Shaping a minibinder interface against a Heimdallarchaeota PIN domain

The target was a PIN domain-containing protein from Candidatus Heimdallarchaeota, possibly a single domain of a longer chain. Its binding site spanned helices, strands and loops, with hydrophobic side chains interspersed among charged ones.

Target sequence: MNNKTRKATVIDTGVLIEYLTIDPEKREEQKYKEYLETQLFKNKKYERFVISFLTRTELLYIHCRMNGWKKAKQYVGEIVKNLTIIRTKELDDLAAMIKCQLPIALVDCYGLAIGWLMNIPVYFVEEKELTEQLRKTIREKMNIEINVVKKL

Starting minibinder, 67 residues: MAKRRKSLEKFQDRFGDDPDGFLEKADKHPEAFAKMVSAVKALFFGDDEDDEELEKELDEAVEILLD

In silico complex, binder last:
């Protein structure tokens, strides 16, 4: 029933971390960068990339562990300038209801809540916990387009 | 089993390509946005017996957000 192609998509923290931590001096990681750009970041399909406020928090702590707080705050501050951050308290209840029904991480529930509410796709990295069967259940229950990219 | 939610589709069509515009409207009309989300939660996760009242609340909230 949803025949419209959207120009915006939700991006999971894992997808962003995979893309942002590519080592440009390793050929294998350069090929992975090209894969992510073709599948998502530079294929001209999407004009806006959307994250929840929890994804911003995760970017901060992950980069803080790597480079310290001052650099993480500066770096993440630059990254989010190109992203739309959704930070409404009404998403808390919706994410909680999703978490109650599905065995997935809370941050993923916020991404799904945004995708469901706005009817836009959600991109995840392939992982053990987000099985093909679980993705099928989410699609059927919520009518959400879920896309998966390979992990490095 | 799923009824058409015309007002929700209008909201999604308006803001699915414009998430910054969505944030602007949600900030300007927080009560309407809260009502919309509450109605959507009830329609998808609740009992069907209250659909007429919930659809009215959804329609009213979305009208404000689309204005």
């Amino acid at each position: 029933m949803n025949n419209k192609t959207r120009k915006a998509t939700v991006i999971d923290t894992g997808v962003l971390i995979e893309y942002l931590t590519i080592d440009p001096e390793k050929r294998e990681e350069q090929k992975y960068k090209e894969y992510l750009e073709t599948q998502l970041f530079k294929n001209k399909k999407y004009e806006r990339f959307v994250i929840s406020f929890l994804t911003r928090t995760e970017l901060l702590y992950i980069h803080c562990r790597m480079n310290g707080w001052k650099k993480a705050k500066q770096y993440v501050g630059e990254i989010v300038k190109n992203l739309t951050i959704i930070r409404t308290k009404e998403l808390d209840d919706l994410a909680a209801m999703i978490k109650c029904q599905l065995p997935i991480a809370l941050v993923d529930c916020y991404g799904l809540a945004i995708g469901w509410l706005m009817n836009i796709p959600v991109y995840f990295v392939e992982e053990k916990e987000l099985t093909e069967q679980l993705r099928k259940t989410i699609r059927e229950k919520m009518n959400i387009e879920i896309n998966v990219v390979k992990k490095l | 089993m799923a009824k058409r939610r015309k007002s929700l589709e209008k909201f999604q069509d308006r803001f699915g390509d414009d998430p910054d515009g969505f944030l602007e409207k949600a900030d300007k009309h927080p009560e309407a946005f809260a009502k919309m989300v509450s109605a959507v939660k009830a329609l998808f996760f609740g009992d069907d017996e209250d659909d007429e009242e919930l659809e009215k609340e959804l329609d009213e909230a979305v009208e404000i957000l689309l204005d």

In the starting model, the binder's first helix and the following loop met target Arg6, Lys7 and the stretch from Trp116 to Asn119. Its second helix lay against the target strands carrying Arg48, Thr84 and Ile86, and its third covered target Glu90, Leu94, Met97 and Trp116.

Each round applied script-chosen substitutions to the baseline, meaning the best design up to that point. Substitutions were always in the binder. All structures and binding outcomes here were predicted by computer, not measured.

Round 1. Changing Asp17 to Leu, Val37 to His and Lys41 to His decreased predicted affinity sharply. Asp17 had hydrogen-bonded to the backbone of target Lys7, Val37 had rested against target Glu90 and Leu117, and Lys41 had formed a salt bridge with target Asp93. The variant could not be placed reliably, so its contacts were unknown. Leucine cannot make a side-chain hydrogen bond, and histidine is larger and more polar than valine, but the loss could not be assigned to one change.

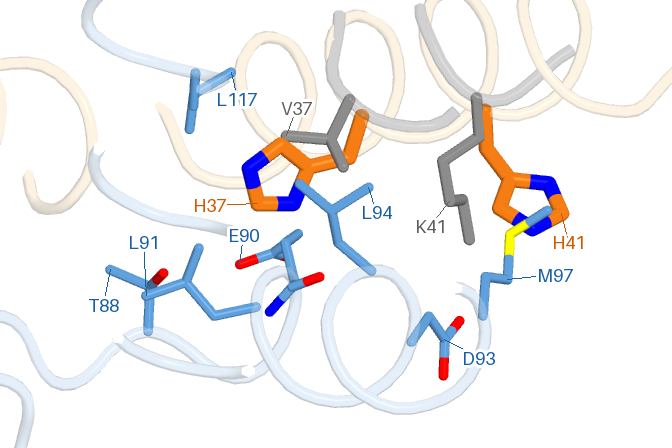
Lys41 to His and Val37 to His, overlaid on the earlier pose near target Glu90, Asp93 and Leu117, with old side chains gray, new ones orange and target residues blue. Each close-up shows one of several predicted models, with close polar atoms joined by dashes; only those that persist from model to model count as bonds in the text.

Round 2. Asp17 to Glu with Leu23 to Tyr also produced a large decrease in predicted affinity. In the baseline, Leu23 sat on target Thr84 and Ile86, while Asp17 held the target backbone at Lys7. No dependable binding mode emerged for the variant. Tyrosine may have been too bulky for the strand surface, or the longer glutamate may have misplaced the hydrogen bond despite keeping the charge.

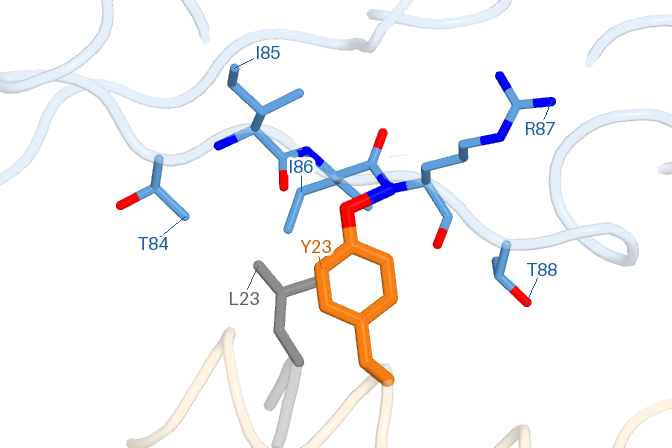
Leu23 to Tyr beside target Thr84, Ile86 and Thr88.

Round 3. Predicted affinity fell steeply with Gly16 to Ser and Ala34 to Gln. Gly16, in the loop after the first helix, had only grazed target Arg6, Ala8, Met118 and Ile120, and Ala34 in the third helix had touched target Glu90. The new orientation was uncertain. Both substitutions enlarged very small residues, so crowding was a plausible cause, as was losing a loop shape accessible to glycine.

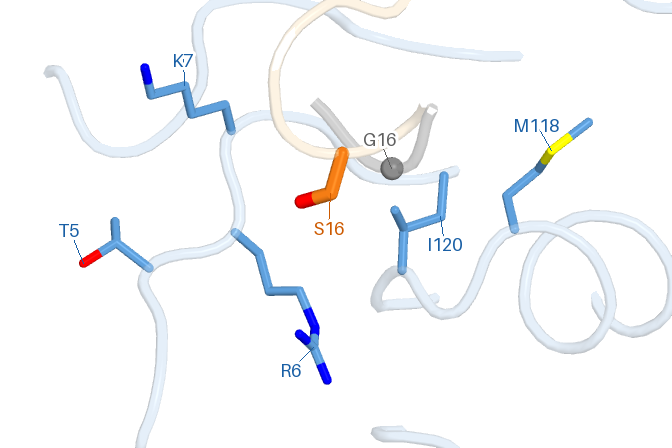
Gly16 to Ser near target Arg6, Met118 and Ile120.

Round 4. Asp20 to Glu and Val62 to Ala together decreased predicted affinity. Asp20, in the second helix, had made a salt bridge with target Arg48 and a hydrogen bond with target Thr84, whereas Val62 in the fourth helix had no consistent contact. With no trustworthy model of the new complex, the cause stayed open. An extra methylene could have upset the paired polar contacts, or alanine could have loosened the binder's own fold.

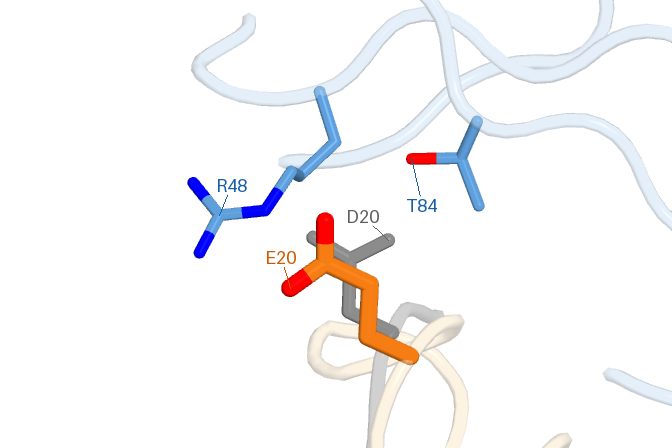
Asp20 to Glu with target Arg48 and Thr84.

Round 5. Val40 to Ala, on its own, increased predicted affinity and became the baseline. Valine in the third helix had pressed against target Trp116, which alanine only brushed. Elsewhere, binder Pro19 gained contact with target Met118, and binder Phe45 lost contact with target Gln101. A smaller side chain may have let the binder settle more comfortably around the large tryptophan ring, even though direct contact at this position diminished.

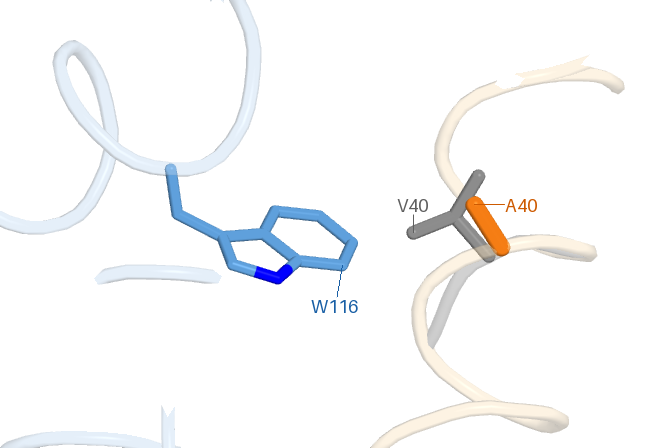
Val40 to Ala next to target Trp116.

Round 6. The single substitution Gly16 to Phe greatly decreased predicted affinity. The glycine had lain close to target Arg6, Met118 and Ile120, and the variant had no well-defined placement. Nearby hydrophobic residues might seem to invite an aromatic ring, but this loop probably lacked the room or needed glycine's backbone freedom. Either explanation would also fit the serine variant in round 3.

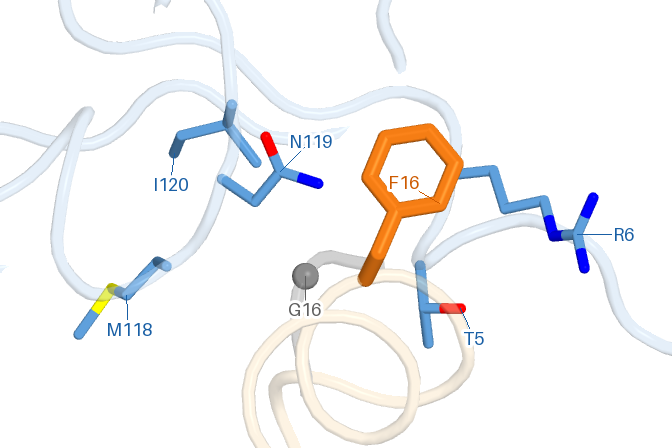
Gly16 to Phe among target Arg6, Met118, Asn119 and Ile120.

Round 7. A large decrease in predicted affinity followed Ala40 to Gly and Lys41 to Pro. Gly40 lightly touched target Trp116 and now Leu94, and Pro41 kept the lysine's contacts with target Leu94 and Met97. Binder Phe45 traded target Trp116 for Gln101. These modest shifts hardly explained the drop. More likely, two adjacent residues that both disfavor helices destabilized the third helix.

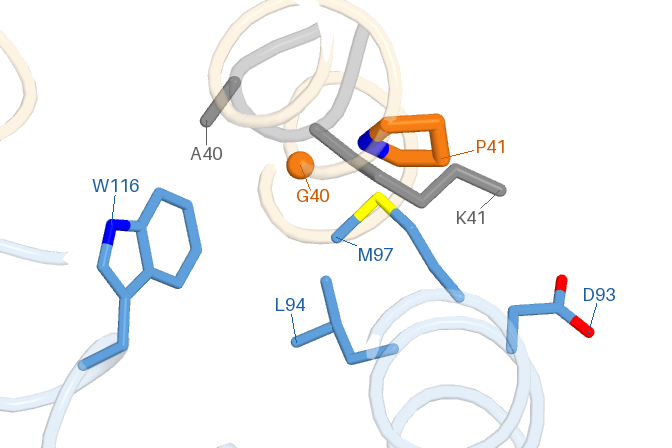
Lys41 to Pro and Ala40 to Gly facing target Leu94, Met97 and Trp116.

Round 8. Ala40 to Met lowered predicted affinity. Where alanine had skimmed target Trp116, methionine packed against both Trp116 and Leu117, and binder Phe44 and Phe45 reached target Gln101. However, binder Val37 lost target Leu117, and binder Phe45 lost target Trp116. The longer side chain seemed to gain its contacts at its neighbors' expense, consistent with alanine also outperforming valine.

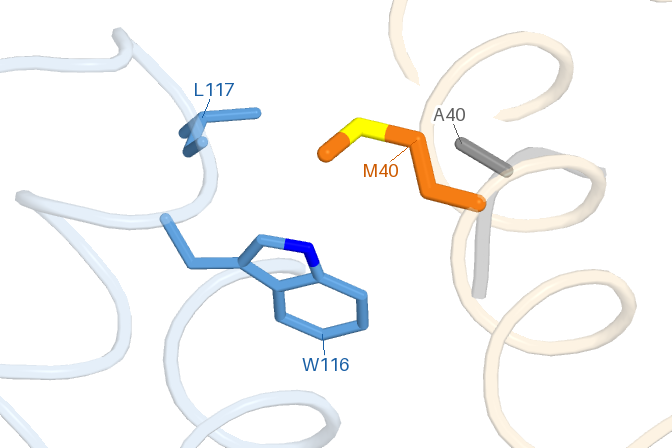
Ala40 to Met beside target Trp116 and Leu117.

Round 9. With Asp13 to Glu and Lys41 to Phe, predicted affinity decreased. The salt bridge from position 13 moved from target Arg6 to target Lys4, while binder Gln12 and Asp17 picked up polar contacts with Arg6. Phe41 touched target Leu94 and Met97 as lysine had, but binder Phe45 lost Met97. The new ring may have competed with Phe45, although the rearranged charge pairs could equally have been responsible.

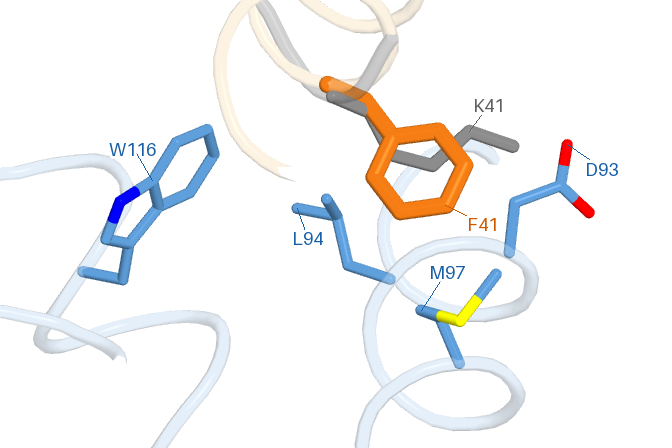
Lys41 to Phe near target Asp93, Leu94 and Met97.

Round 10. Lys41 to Ser and Phe44 to Asp raised predicted affinity, and both were carried forward. Ser41 kept target Met97 but gave up Leu94. Asp44 kept target Trp116 but lost the phenylalanine's contacts with target Lys141 and Met142. The contacts alone did not account for the gain. Less bulk along this helix face might have eased the fit, but neither substitution was tested separately.

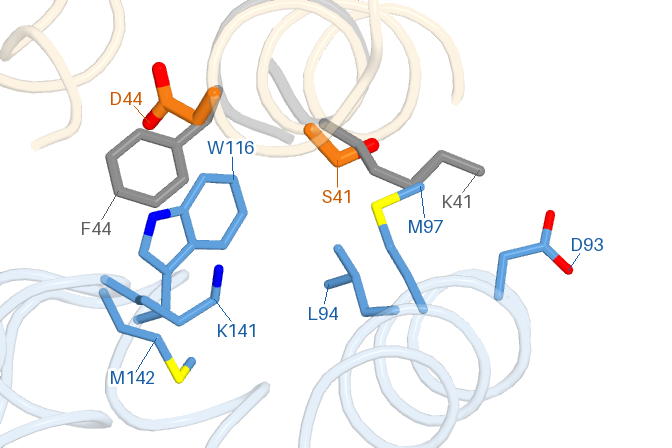
Lys41 to Ser and Phe44 to Asp with target Leu94, Met97, Trp116, Lys141 and Met142.

Round 11. Combining Leu8 to Phe, Pro19 to Asp and Val37 to Gln decreased predicted affinity severely. Binder Leu8 had leaned on target Trp116, and Val37 on target Glu90, Leu94 and Leu117. Pro19 had nestled among target Ala8, Arg48, Val50, Thr84 and Met118. The variant's position was unresolved. Putting polar groups into two largely nonpolar contacts was probably costly, and the larger ring at position 8 may have added strain.

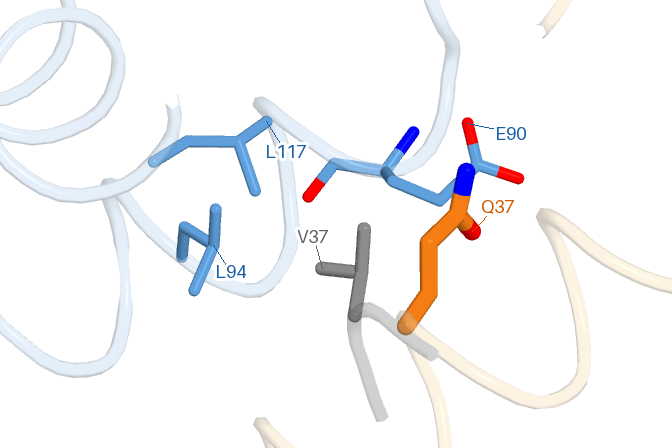
Val37 to Gln, overlaid on the earlier pose, with target Glu90, Leu94 and Leu117.

Round 12. Ala2 to Ser left predicted affinity essentially unchanged, and the baseline kept alanine. This residue near the binder's N-terminus had made glancing contact with target Glu140, and serine made no persistent contact. The side chain apparently contributed little in either form.

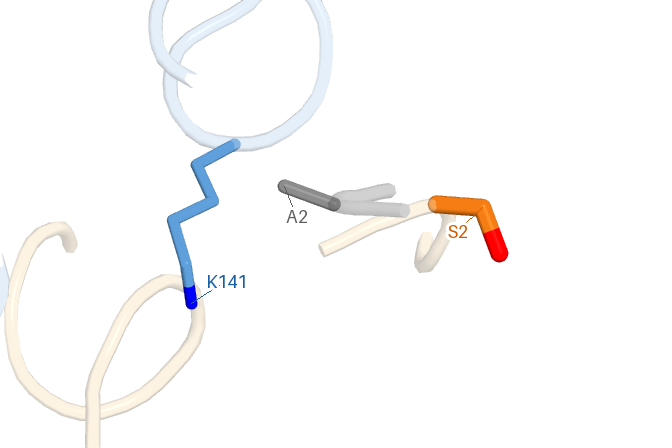
Ala2 to Ser near target Lys141.

Round 13. Predicted affinity dropped heavily after Gly16 to Asp, Leu23 to Ile and Val37 to Leu. The original residues had approached target Arg6, Ile86 and Leu117, respectively, and no reliable complex was obtained for the variant. Losing Gly16 was a likely cause, given round 6. The other two changes preserved hydrophobicity while altering shape, and their own effects could not be separated out.

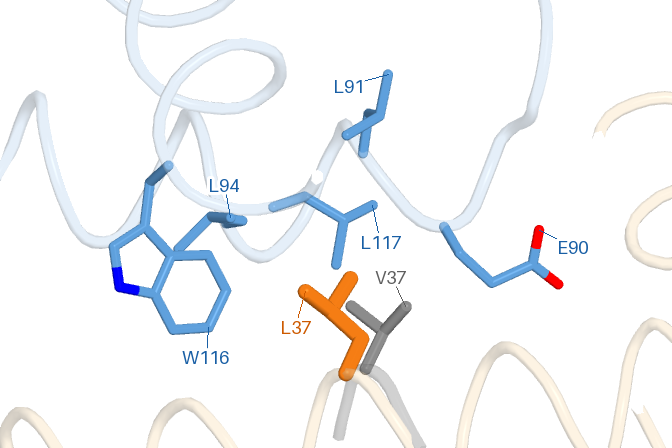
Val37 to Leu among target Glu90, Leu94, Trp116 and Leu117.

Round 14. Ala34 to His plus Val37 to Lys strongly decreased predicted affinity. Both original residues had rested on target Glu90, with Val37 also reaching target Leu94 and Leu117. Lysine near a glutamate might suggest a salt bridge, but the variant found no convincing orientation. This patch seemed to suit compact nonpolar side chains, which can lie against a glutamate's methylene groups.

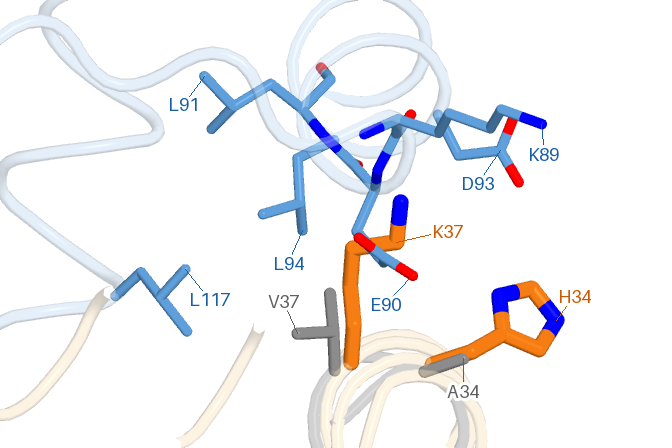
Val37 to Lys and Ala34 to His, overlaid on the earlier pose, near target Glu90, Leu94 and Leu117.

Round 15. Gln12 to Asn, Ala26 to Val and Asp44 to Phe increased predicted affinity, and all three entered the baseline. The shorter Asn12 kept the hydrogen bond to the target Leu117 backbone and the packing with target Met118 and Asn119, but lost the bond to target Trp116. Val26, like alanine, only grazed target Thr88. Restored Phe44 again spanned target Trp116, Lys141 and Met142, a surface suited to an aromatic ring.

The binder's N-terminus also engaged: Met1 met target Asn143, Ala2 formed a backbone-to-backbone hydrogen bond with target Glu140, and Arg4 bonded to the backbone of target Trp116. Meanwhile, binder Val37 lost target Leu117 and binder Ala40 lost target Trp116. No single substitution could be credited, though the result suggested that Asp44 had not been essential to the gain in round 10.

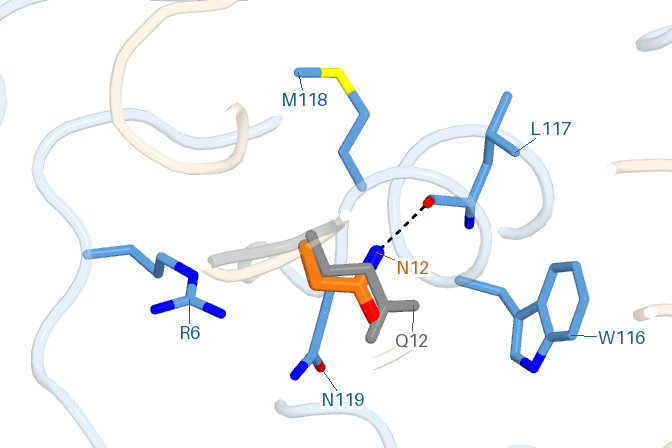
Gln12 to Asn beside target Trp116, Leu117, Met118 and Asn119.

Round 16. Asn12 to His and Met36 to Tyr brought a large decrease in predicted affinity. Locally, contact grew: His12 bonded to the backbone of target Trp116 as well as Leu117, and Tyr36 packed against target Leu117, which methionine had scarcely reached. However, binder Met1 lost target Asn143, and binder Ala2 lost its hydrogen bonds to target Glu140 and Asn143. The two rings may have shifted the binder enough to release its N-terminus.

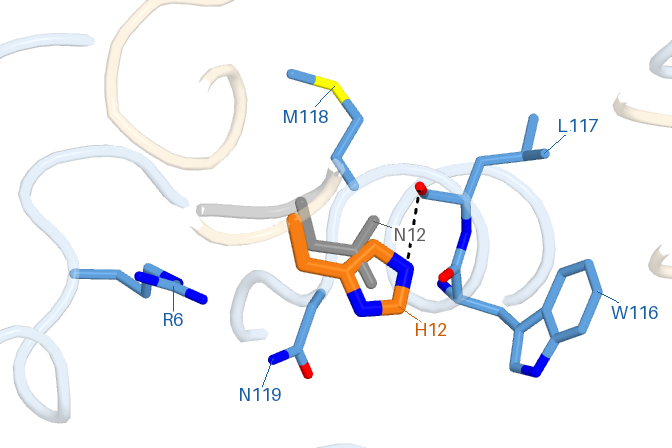
Asn12 to His near target Arg6, Trp116, Leu117 and Asn119.

Round 17. Predicted affinity decreased with Glu9 to Phe, Asp13 to Glu and Phe44 to Gln. Glu9 had made no stable contact, and Phe9 merely brushed target Asn119. Glu13 kept the salt bridge with target Arg6. Gln44 stayed on target Trp116 and hydrogen-bonded to the target Lys141 backbone, but no longer packed against Lys141 or Met142. Binder Ala40 regained target Trp116, while binder Arg4 lost its packing there and Met1 and Ala2 lost target Asn143. Reduced packing at position 44 and a looser N-terminus were plausible causes, though Glu13 had also appeared in the decrease of round 9.

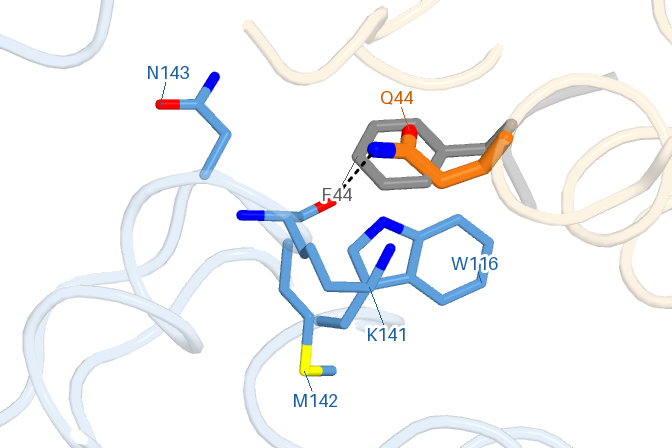
Phe44 to Gln with target Trp116, Lys141, Met142 and Asn143.

The best design was the one from round 15, with a confidently modelled interface and much higher predicted affinity than the start. It carried Gln12 to Asn, Ala26 to Val, Val40 to Ala and Lys41 to Ser, with position 44 back at its original phenylalanine.

Final sequence: MAKRRKSLEKFNDRFGDDPDGFLEKVDKHPEAFAKMVSAASALFFGDDEDDEELEKELDEAVEILLD

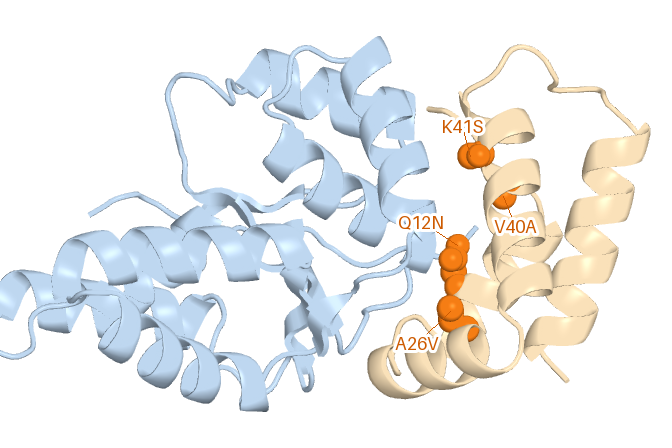
The final complex, with the target pale blue, the binder pale orange and side chains that differ from the start shown as orange spheres.

Overall, the predictions favored a hydrophobic center with polar contacts around it. Binder Pro19, Phe22 and Leu23 covered the target strands around Val50, Thr84 and Ile86. Binder Phe33, with compact Ala34 and Val37, lay over target Glu90 and its neighbors, while binder Leu8, Phe44 and Phe45 surrounded target Trp116. At the edge, binder Asp13, Asp17 and Asp20 paired with target Arg6, Lys4 and Arg48, respectively, and an amide at position 12 and the N-terminal segment bonded to the target backbone. Many of these roles rested on modelled contacts or combined substitutions, and binder Phe22, Phe33 and Phe45 were never varied.

The clearest predicted preferences, isolated by single substitutions, were for small binder residues: glycine over phenylalanine at 16, and alanine over valine or methionine at 40. Serine at 41 and phenylalanine at 44 belonged to the best combination, although aspartate at 44 also appeared in an improved design. The predictions argued against replacing Gly16 or adding bulk at 40 and, less directly, against larger or polar residues at 34 and 37, a charge at 19, longer acidic side chains at the edge, and glycine or proline within the third helix.